# Nanobody mutations against an OB-fold protein from an Alcaligenaceae bacterium

The target was an OB-fold domain-containing protein from an Alcaligenaceae bacterium.

Target sequence: MPENDLFQSDPYVVAHPRALPFWEASERDCLLLPRCTSCGNAHWYPRSFCPHCHAENIVWRKASGQGHIYASSALRWRGEQYIVAYITLEEGPVMLTNIVECSIEQAAIGEPVAVQFVRIGRGRKVPVFGLNSR

Starting nanobody, numbered sequentially along the chain: QVQLQESGGGLVQAGGSLRLSCAASGSIFEDIDVGWYRQAPGKQRELVAVIGFQLPMEADSVKGRFTISRDNAKNTVYLQMDSLRPEDTAVYYCNAMDTGYKIQEYWGQGTQVTVSS

Predicted structure:
Amino acid sequence: MPENDLFQSDPYVVAHPRALPFWEASERDCLLLPRCTSCGNAHWYPRSFCPHCHAENIVWRKASGQGHIYASSALRWRGEQYIVAYITLEEGPVMLTNIVECSIEQAAIGEPVAVQFVRIGRGRKVPVFGLNSR
Amino acid sequence: QVQLQESGGGLVQAGGSLRLSCAASGSIFEDIDVGWYRQAPGKQRELVAVIGFQLPMEADSVKGRFTISRDNAKNTVYLQMDSLRPEDTAVYYCNAMDTGYKIQEYWGQGTQVTVSS
Repeated sequence: MPENDLFQSDPYVVAHPRALPFWEASERDCLLLPRCTSCGNAHWYPRSFCPHCHAENIVWRKASGQGHIYASSALRWRGEQYIVAYITLEEGPVMLTNIVECSIEQAAIGEPVAVQFVRIGRGRKVPVFGLNSR
Repeated sequence: QVQLQESGGGLVQAGGSLRLSCAASGSIFEDIDVGWYRQAPGKQRELVAVIGFQLPMEADSVKGRFTISRDNAKNTVYLQMDSLRPEDTAVYYCNAMDTGYKIQEYWGQGTQVTVSS
């Protein structure tokens, strides 16, 4: 089956129609952020207006996918540890996401991270972040 | 200002279930991240579950004893707690993080969950 059918039925995609460009770009391994053309600021969550200056001229722009850890916590699920984190993106916004391929001790505040994309089941791709140490 | 109210705690036998609720007033949940934390006596507060915009932790795709869900129509987030164990005894706190402009963090007052053996 085409992945577009599974993508279009994903509850997170369906529930947030104004964020469709974000999810479409995620399918292409591209992180988009809404950006106000009046004040130049990016923001998160996607909105129809800029939370900084209240203008309504919002466009989607490719983000670098780079950032650093603002806060992180371990989440236990069926005996496995997952890392949930707030990431301060280079563009300014803070995004709640997962840190992958590391331990909670390695995912310290301030550590640089870069985006990667993973598929959730048979539905959407989501941005997650890995440490920038290779 | 977001105000959070937890409910649904109580005493339950090991192996039982509880459903915690976190209701918000003064703002809507669909544009903010919501989490559940717990703190047992003498321990640090720890994250239990979180639901956000883009997280891969959606209830149906990542299952375990605890499942977080959101009902935007009721402006409420739930924590379904199944197969409870005495080790789950703690005060459970709802947390909301609004990251739209400046980071704004809100905490509820907490609800006690006690699991007897």

All structures and effects described here were computed, and none rests on a binding measurement.

## Round 1: D33F and V50N

D33F with V50N scored below the starting design. In CDR1, Asp33 had hydrogen-bonded to target Tyr45 and lain against Tyr86 and Leu96, whereas Phe33 kept only Leu96. In CDR2, polar Asn50 merely grazed the hydrophobic target Val84 that Val50 had covered. The pose shifted, and binder Phe53 lost its backbone bond to target Tyr45. The starting design remained the baseline.

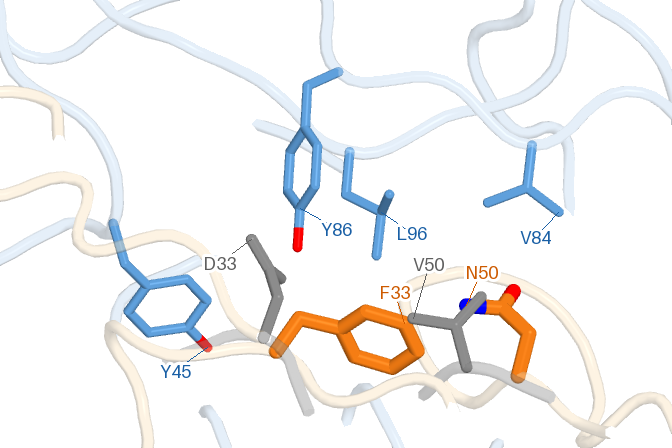
D33F and V50N near target Tyr45, Val84, Tyr86 and Leu96, with old side chains gray, new ones orange and target residues blue. Throughout, dashed lines are the polar contacts of just the one model drawn; the discussion ignores those that don't recur across predictions.

## Round 2: D33G, F53Y and T99V

With D33G, F53Y and T99V, predicted binding was much stronger. The nanobody repositioned, and CDR2's Tyr53 sat among target Tyr12, Trp23, Tyr45 and Pro127, hydrogen-bonding to Thr97, Arg124 and Pro127. Phe53's only such bond had been from its backbone to target Tyr45.

Gly33 gave up the aspartate's contacts, and CDR3's Val99 touched target Trp44 instead of Tyr86 and Val94. Removing the side chain at 33 may have allowed the new fit, but no mutation was tested alone. All three entered the baseline.

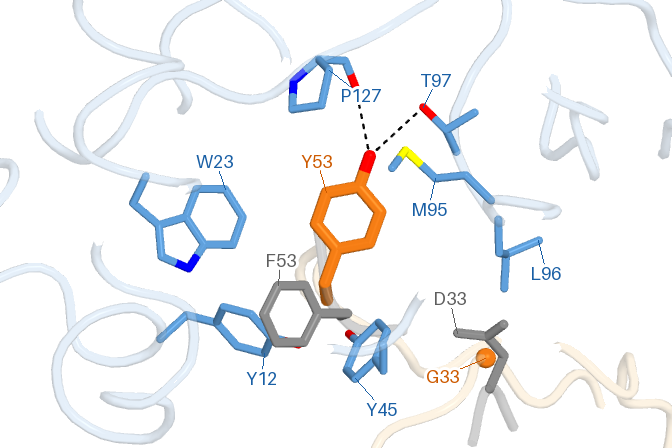
F53Y and D33G with target Tyr12, Trp23, Tyr45, Thr97 and Pro127.

## Round 3: Y53W and V99L

Y53W plus V99L scored level with the baseline, which was kept. Trp53 stayed in the same aromatic pocket, adding target Trp44 and Val126 and trading hydrogen bonds to Thr97 and Pro127 for one to the Leu96 backbone. Leu99 lost the valine's contact with target Trp44. Either both changes were tolerated or their effects canceled.

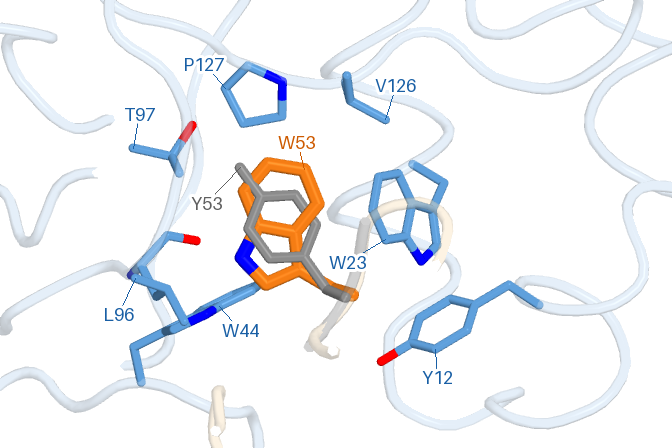
Y53W among target Tyr12, Trp23, Trp44, Leu96, Val126 and Pro127.

## Round 4: Y53W, Q104R and E105T

The calculation strongly disfavored Y53W combined with Q104R and E105T. Trp53 now leaned toward target Ala19 and Pro46 and away from Pro127. In CDR3, Arg104 found no stable partner, and Thr105 retained little of Glu105's contact with target Tyr70. Binder Glu30 and Asn95 also lost hydrogen bonds to target Arg47 and Tyr86. Since Trp53 had appeared in a neutral variant, the CDR3 pair was the likelier cause.

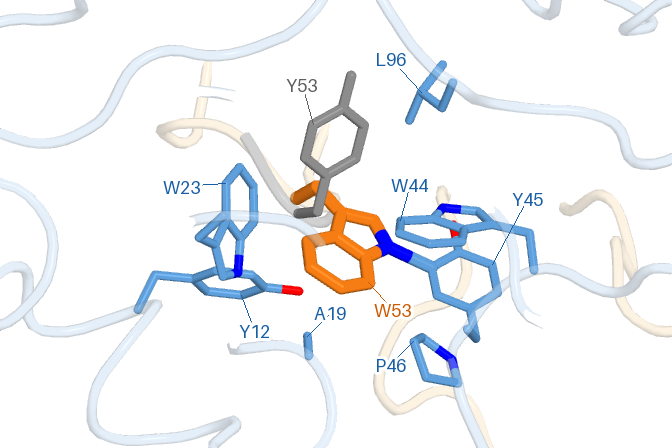
Y53W beside target Tyr12, Ala19, Trp23, Trp44, Tyr45 and Pro46.

## Round 5: Q54W and L55M

Q54W and L55M made the nanobody more likely to bind, by the model. Gln54 had only skimmed the target, but Trp54 nestled among its Phe22, Trp23, Trp44, Met95, Val126 and Pro127, with hydrogen bonds to Thr97, Arg124 and Pro127. An indole offers a broad nonpolar face and an NH donor, which plausibly suited this greasy pocket and its polar groups.

Met55 kept the leucine's contact with target Ile120 and added Trp77, so it may have contributed too. Both were carried forward. In this new baseline, binder Tyr53 lay toward target Ala19 and Pro46, leaving Thr97 and Pro127 to Trp54.

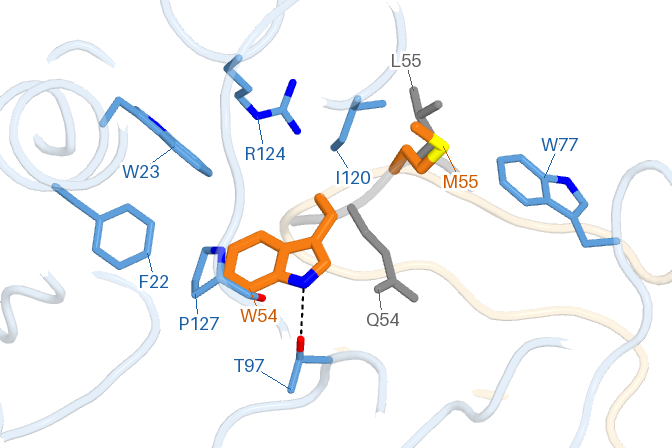
Q54W and L55M with target Phe22, Trp23, Trp77, Thr97, Ile120 and Pro127.

## Round 6: D31F and V50L

Predicted binding fell sharply with D31F and V50L. CDR1's Phe31 was as peripheral as the aspartate, only brushing target Tyr45, while Leu50 still met Val84. The losses lay elsewhere, between binder Ile28, Glu30 and Tyr37 and target Phe49, Arg47 and Ser73, respectively. The added bulk may have unsettled the fit without burying much useful surface.

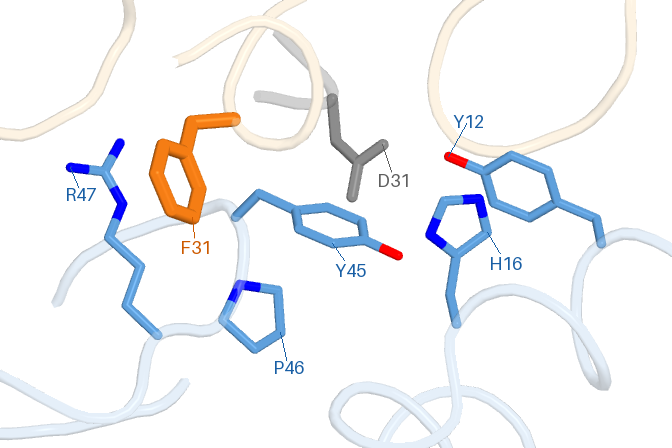
D31F near target Tyr12, His16, Tyr45 and Arg47.

## Round 7: W54L and E58W

The W54L and E58W variant scored far below the baseline. Leu54 still reached target Phe22, Trp23, Thr97 and Pro127, but lost Trp44, Met95, Val126 and the hydrogen bonds. Trp58, like the glutamate before it in CDR2, hardly engaged the target, and binder Met55 came away from target Trp77. Hydrophobicity alone was probably not enough at 54, where size and hydrogen bonding also seemed to count.

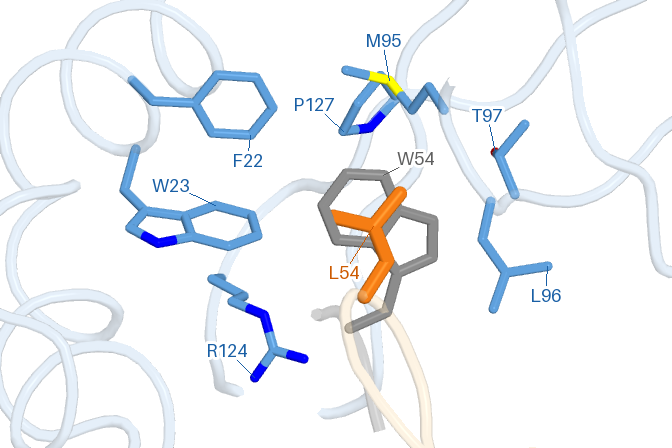
W54L with target Phe22, Trp23, Met95, Thr97, Arg124 and Pro127.

## Round 8: I28V and G52T

I28V together with G52T was much less likely to bind, by the model. CDR1's Ile28 had spanned target Arg47, Phe49 and Pro51, and the shorter valine reached only Arg47. Thr52 gained target Leu96, but neighboring Tyr53 lost target Tyr12. A branched residue in place of glycine may have constrained CDR2, though the trimmed CDR1 contact could equally have been responsible.

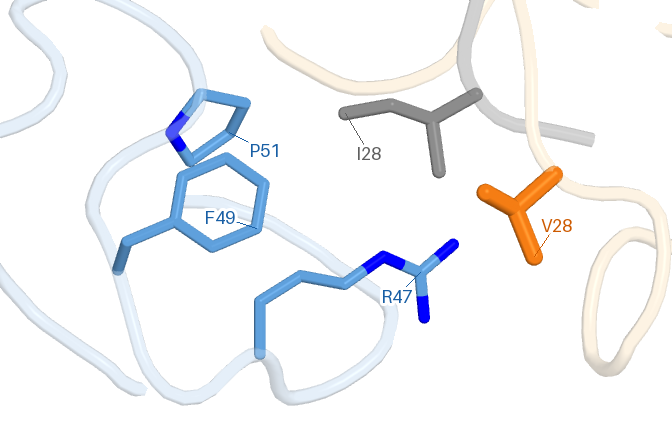
I28V next to target Arg47, Phe49 and Pro51.

## Round 9: D31E, G52A and M57R

D31E, G52A and M57R were heavily disfavored by the calculation. Glu31 formed a salt bridge with target Arg47, and Ala52 touched Leu96. In CDR2, Arg57 kept the methionine's contacts with target Trp77 and Tyr82 but not Leu75, perhaps because a charge suited that nonpolar patch poorly. The pose moved, and binder Glu30 lost its backbone bond to target Arg47. The new salt bridge evidently did not compensate.

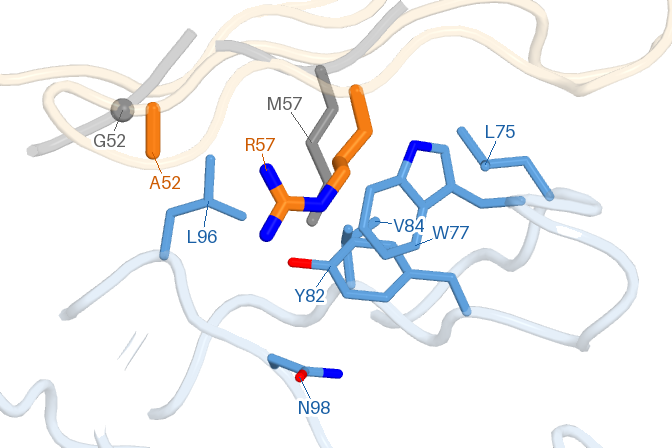
M57R and G52A with target Leu75, Trp77, Tyr82 and Leu96.

## Round 10: G33D, I103T and E105F

Combining G33D, I103T and E105F gave far weaker predicted binding. The model could not place this variant reliably, so its contacts were unknown. In the baseline, Gly33's backbone bonded to target Tyr45, CDR3's Ile103 rested against Tyr70 and Val94, and Glu105 also met Tyr70. Aspartate at 33 had fitted the starting pose but might have crowded this one, and threonine offered less nonpolar surface at 103.

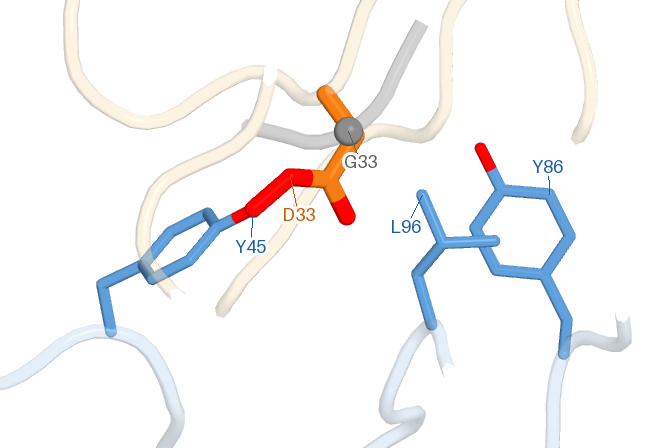
G33D near target Tyr45, Tyr86 and Leu96.

## Round 11: A59P and I103L

A59P with I103L landed well below the baseline. Leu103 preserved the contacts with target Tyr70 and Val94, while CDR2's Pro59 largely lost the alanine's contact with Leu75. The nanobody shifted, giving up its links to target Phe49 and Arg47 through Ile28 and Glu30. Proline's rigid backbone was a plausible cause, although leucine's different branching could also have mattered.

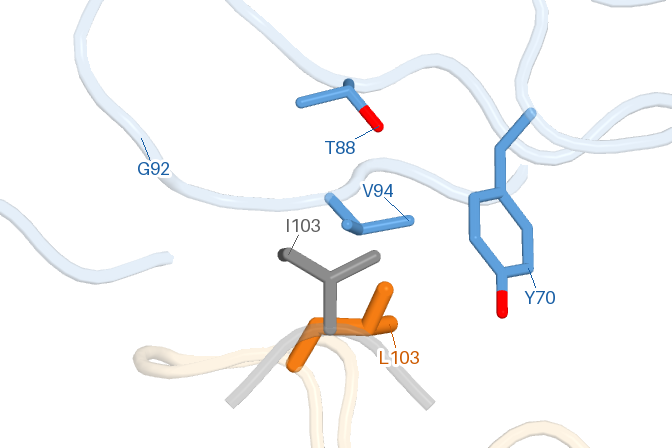
I103L with target Tyr70, Thr88, Gly92 and Val94.

## Round 12: I32E, Y53F and A59N

The model rated I32E, Y53F and A59N as far less likely to bind. CDR1's Glu32 exchanged the isoleucine's contact with target Tyr45 for a salt bridge to Arg47. Phe53 stayed in the pocket and gained target Phe22, but lost Tyr12, Pro46 and the backbone bond to Arg124. Binder Trp54 also lost its bond to target Thr97, while Asn59 still touched Leu75. The tyrosine hydroxyl may have helped position CDR2, but this combination could not establish that.

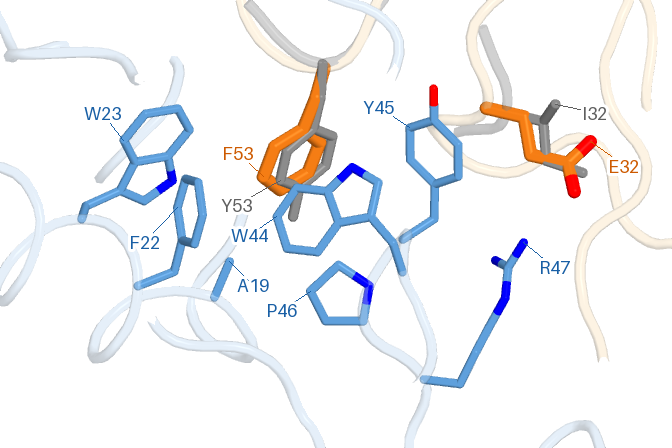
Y53F and I32E with target Phe22, Trp23, Trp44, Tyr45 and Arg47.

## Round 13: A59G and E105D

After A59G and E105D, predicted binding was much weaker. Each mutation removed a single carbon: Gly59 no longer held target Leu75, and Asp105 scarcely reached Tyr70. Binder Tyr53 also lost target Tyr12 and Trp23, which suggested that small contacts at the edges helped keep the central ones seated.

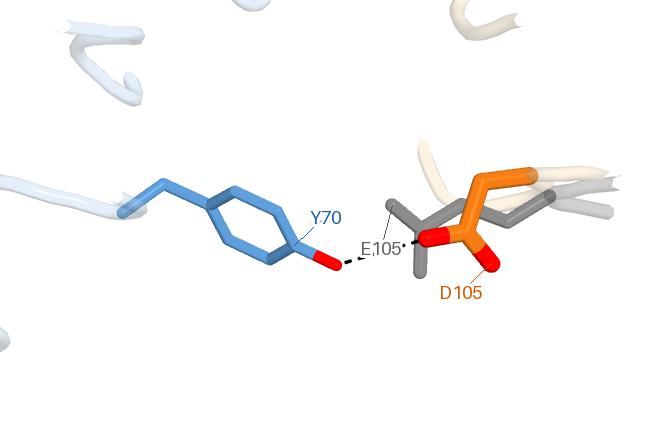
E105D beside target Tyr70, with the old binder laid onto the new pose.

## Round 14: I32W and V34I

The CDR1 pair I32W and V34I was strongly disfavored by the calculation. Trp32 did not take over the isoleucine's place against target Tyr45, and Ile34 lost the valine's faint contact with Leu96. Binder Ile28 and Glu30 let go of target Phe49 and Arg47, so the larger residues may have reshaped the loop.

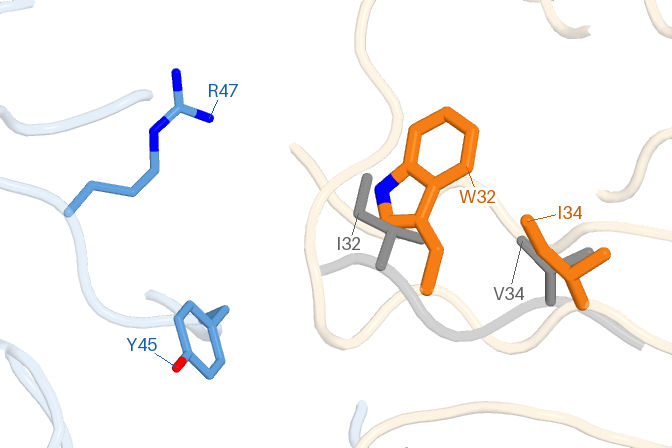
I32W and V34I near target Tyr45 and Arg47.

## Round 15: I28Q and N95F

I28Q and N95F scored far below the baseline. Polar Gln28 made no lasting contact with the target's Arg47, Phe49 and Pro51 patch. At the base of CDR3, Phe95 lay against target Tyr86, but its ring could not replace the asparagine's hydrogen bond. A nonpolar contact had turned polar and a polar one nonpolar, and either mismatch could have hurt.

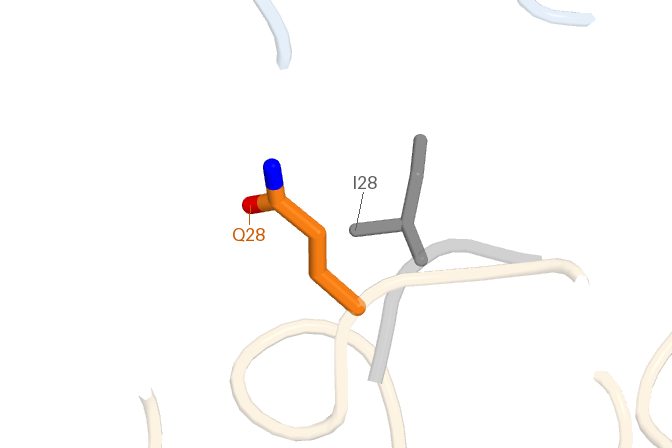
I28Q, with the old binder laid onto the new pose and no target residue close enough to draw.

## Round 16: W54G and M57L

Predicted binding dropped steeply for W54G with M57L. No trustworthy pose emerged. Glycine removed the ring that had filled the pocket around target Trp23 and Trp44, while leucine was a milder change for the methionine beside target Leu75, Trp77 and Tyr82. Losing the tryptophan was the more probable cause, consistent with round 7.

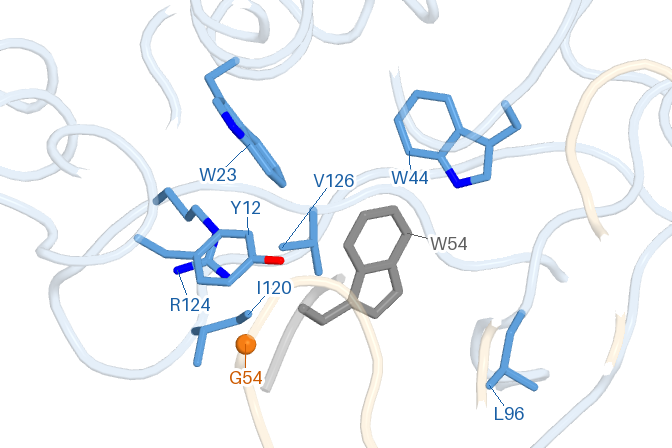
W54G with target Trp23, Trp44, Arg124 and Val126, the variant laid onto the earlier design's pose.

## Round 17: I28R and M97Y

A variant carrying I28R and M97Y was much less likely to bind, by the model. Arg28 lost target Phe49 and Pro51 and only grazed Arg47, a like charge. CDR3's Tyr97 kept target Tyr70 and Tyr86 but lost Val94, perhaps fitting less easily than flexible methionine. Binder Asn95 and Trp54 also lost their bonds to target Tyr86 and Thr97.

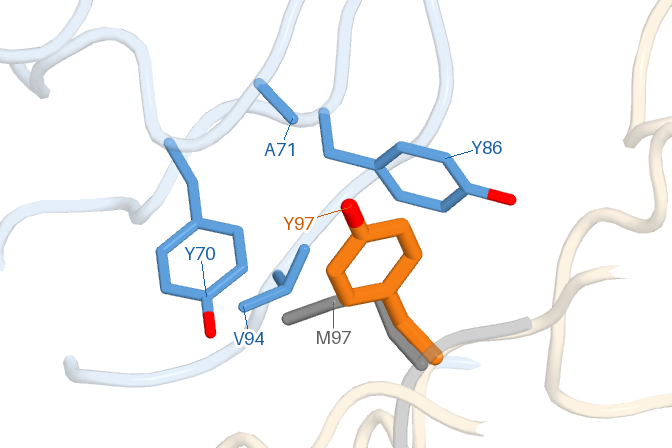
M97Y with target Tyr70, Ala71, Tyr86 and Val94.

## Round 18: D31N and Q104L

The calculation placed D31N with Q104L far below the baseline. Asn31 gained a hydrogen bond to target His16 and closer contact with Tyr45, while Leu104 lost the glutamine's slight touch on Tyr70. Binder Tyr37 and Glu105 disengaged from target Ser73 and Tyr70. These modest changes did not readily explain so large a drop.

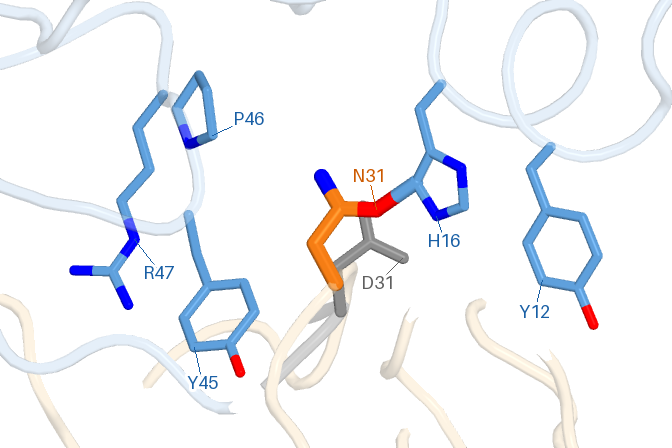
D31N near target Tyr12, His16, Tyr45 and Arg47.

## The resulting design

The best design overall was the round 5 baseline, carrying D33G, F53Y, Q54W, L55M and T99V. It scored far above the start, with a confidently modelled interface.

Final sequence: QVQLQESGGGLVQAGGSLRLSCAASGSIFEDIGVGWYRQAPGKQRELVAVIGYWMPMEADSVKGRFTISRDNAKNTVYLQMDSLRPEDTAVYYCNAMDVGYKIQEYWGQGTQVTVSS

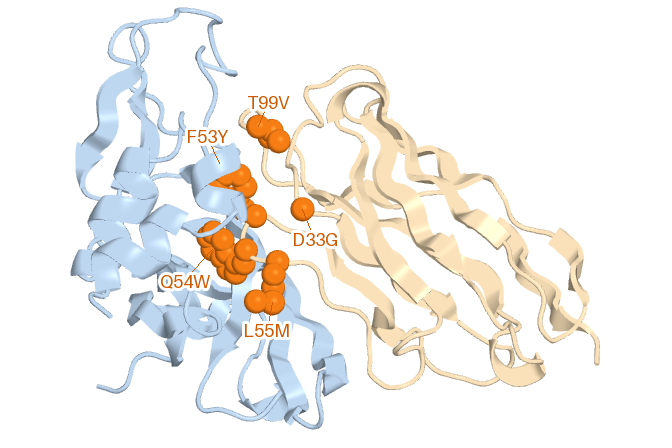
The whole final complex, target pale blue and nanobody pale orange, with side chains that differ from the start as orange spheres.

## What this target wants from a binder

The predictions favored adjacent CDR2 aromatics around target Trp23 and Trp44: tyrosine at 53 and tryptophan at 54, the latter reaching Phe22, Thr97 and Pro127. Binder Met55, Met57 and Ala59, with framework Leu47 and CDR2 Val50, covered the nonpolar surface of target Leu75, Trp77, Tyr82, Val84 and Ile120.

In CDR1, they favored isoleucine at 28 against target Phe49 and Pro51, with Ile32 and a side-chain-free Gly33 against target Tyr45. In CDR3, Met97, Ile103 and Glu105 gathered around target Tyr70. Hydrogen bonds from binder Glu30, Tyr37, Asp60 and Asn95 to target Arg47, Ser73, the Arg76 to Gly79 stretch and Tyr86, respectively, completed the fit.

Variants with weaker predicted binding included those that shrank Trp54, shortened Ile28 or made it polar, added a side chain at 52, or replaced Ala59 or Glu105. New salt bridges to target Arg47 did not rescue designs that lost nonpolar contacts. Because every round combined mutations, these preferences were inferences, best supported for the large aromatic at 54.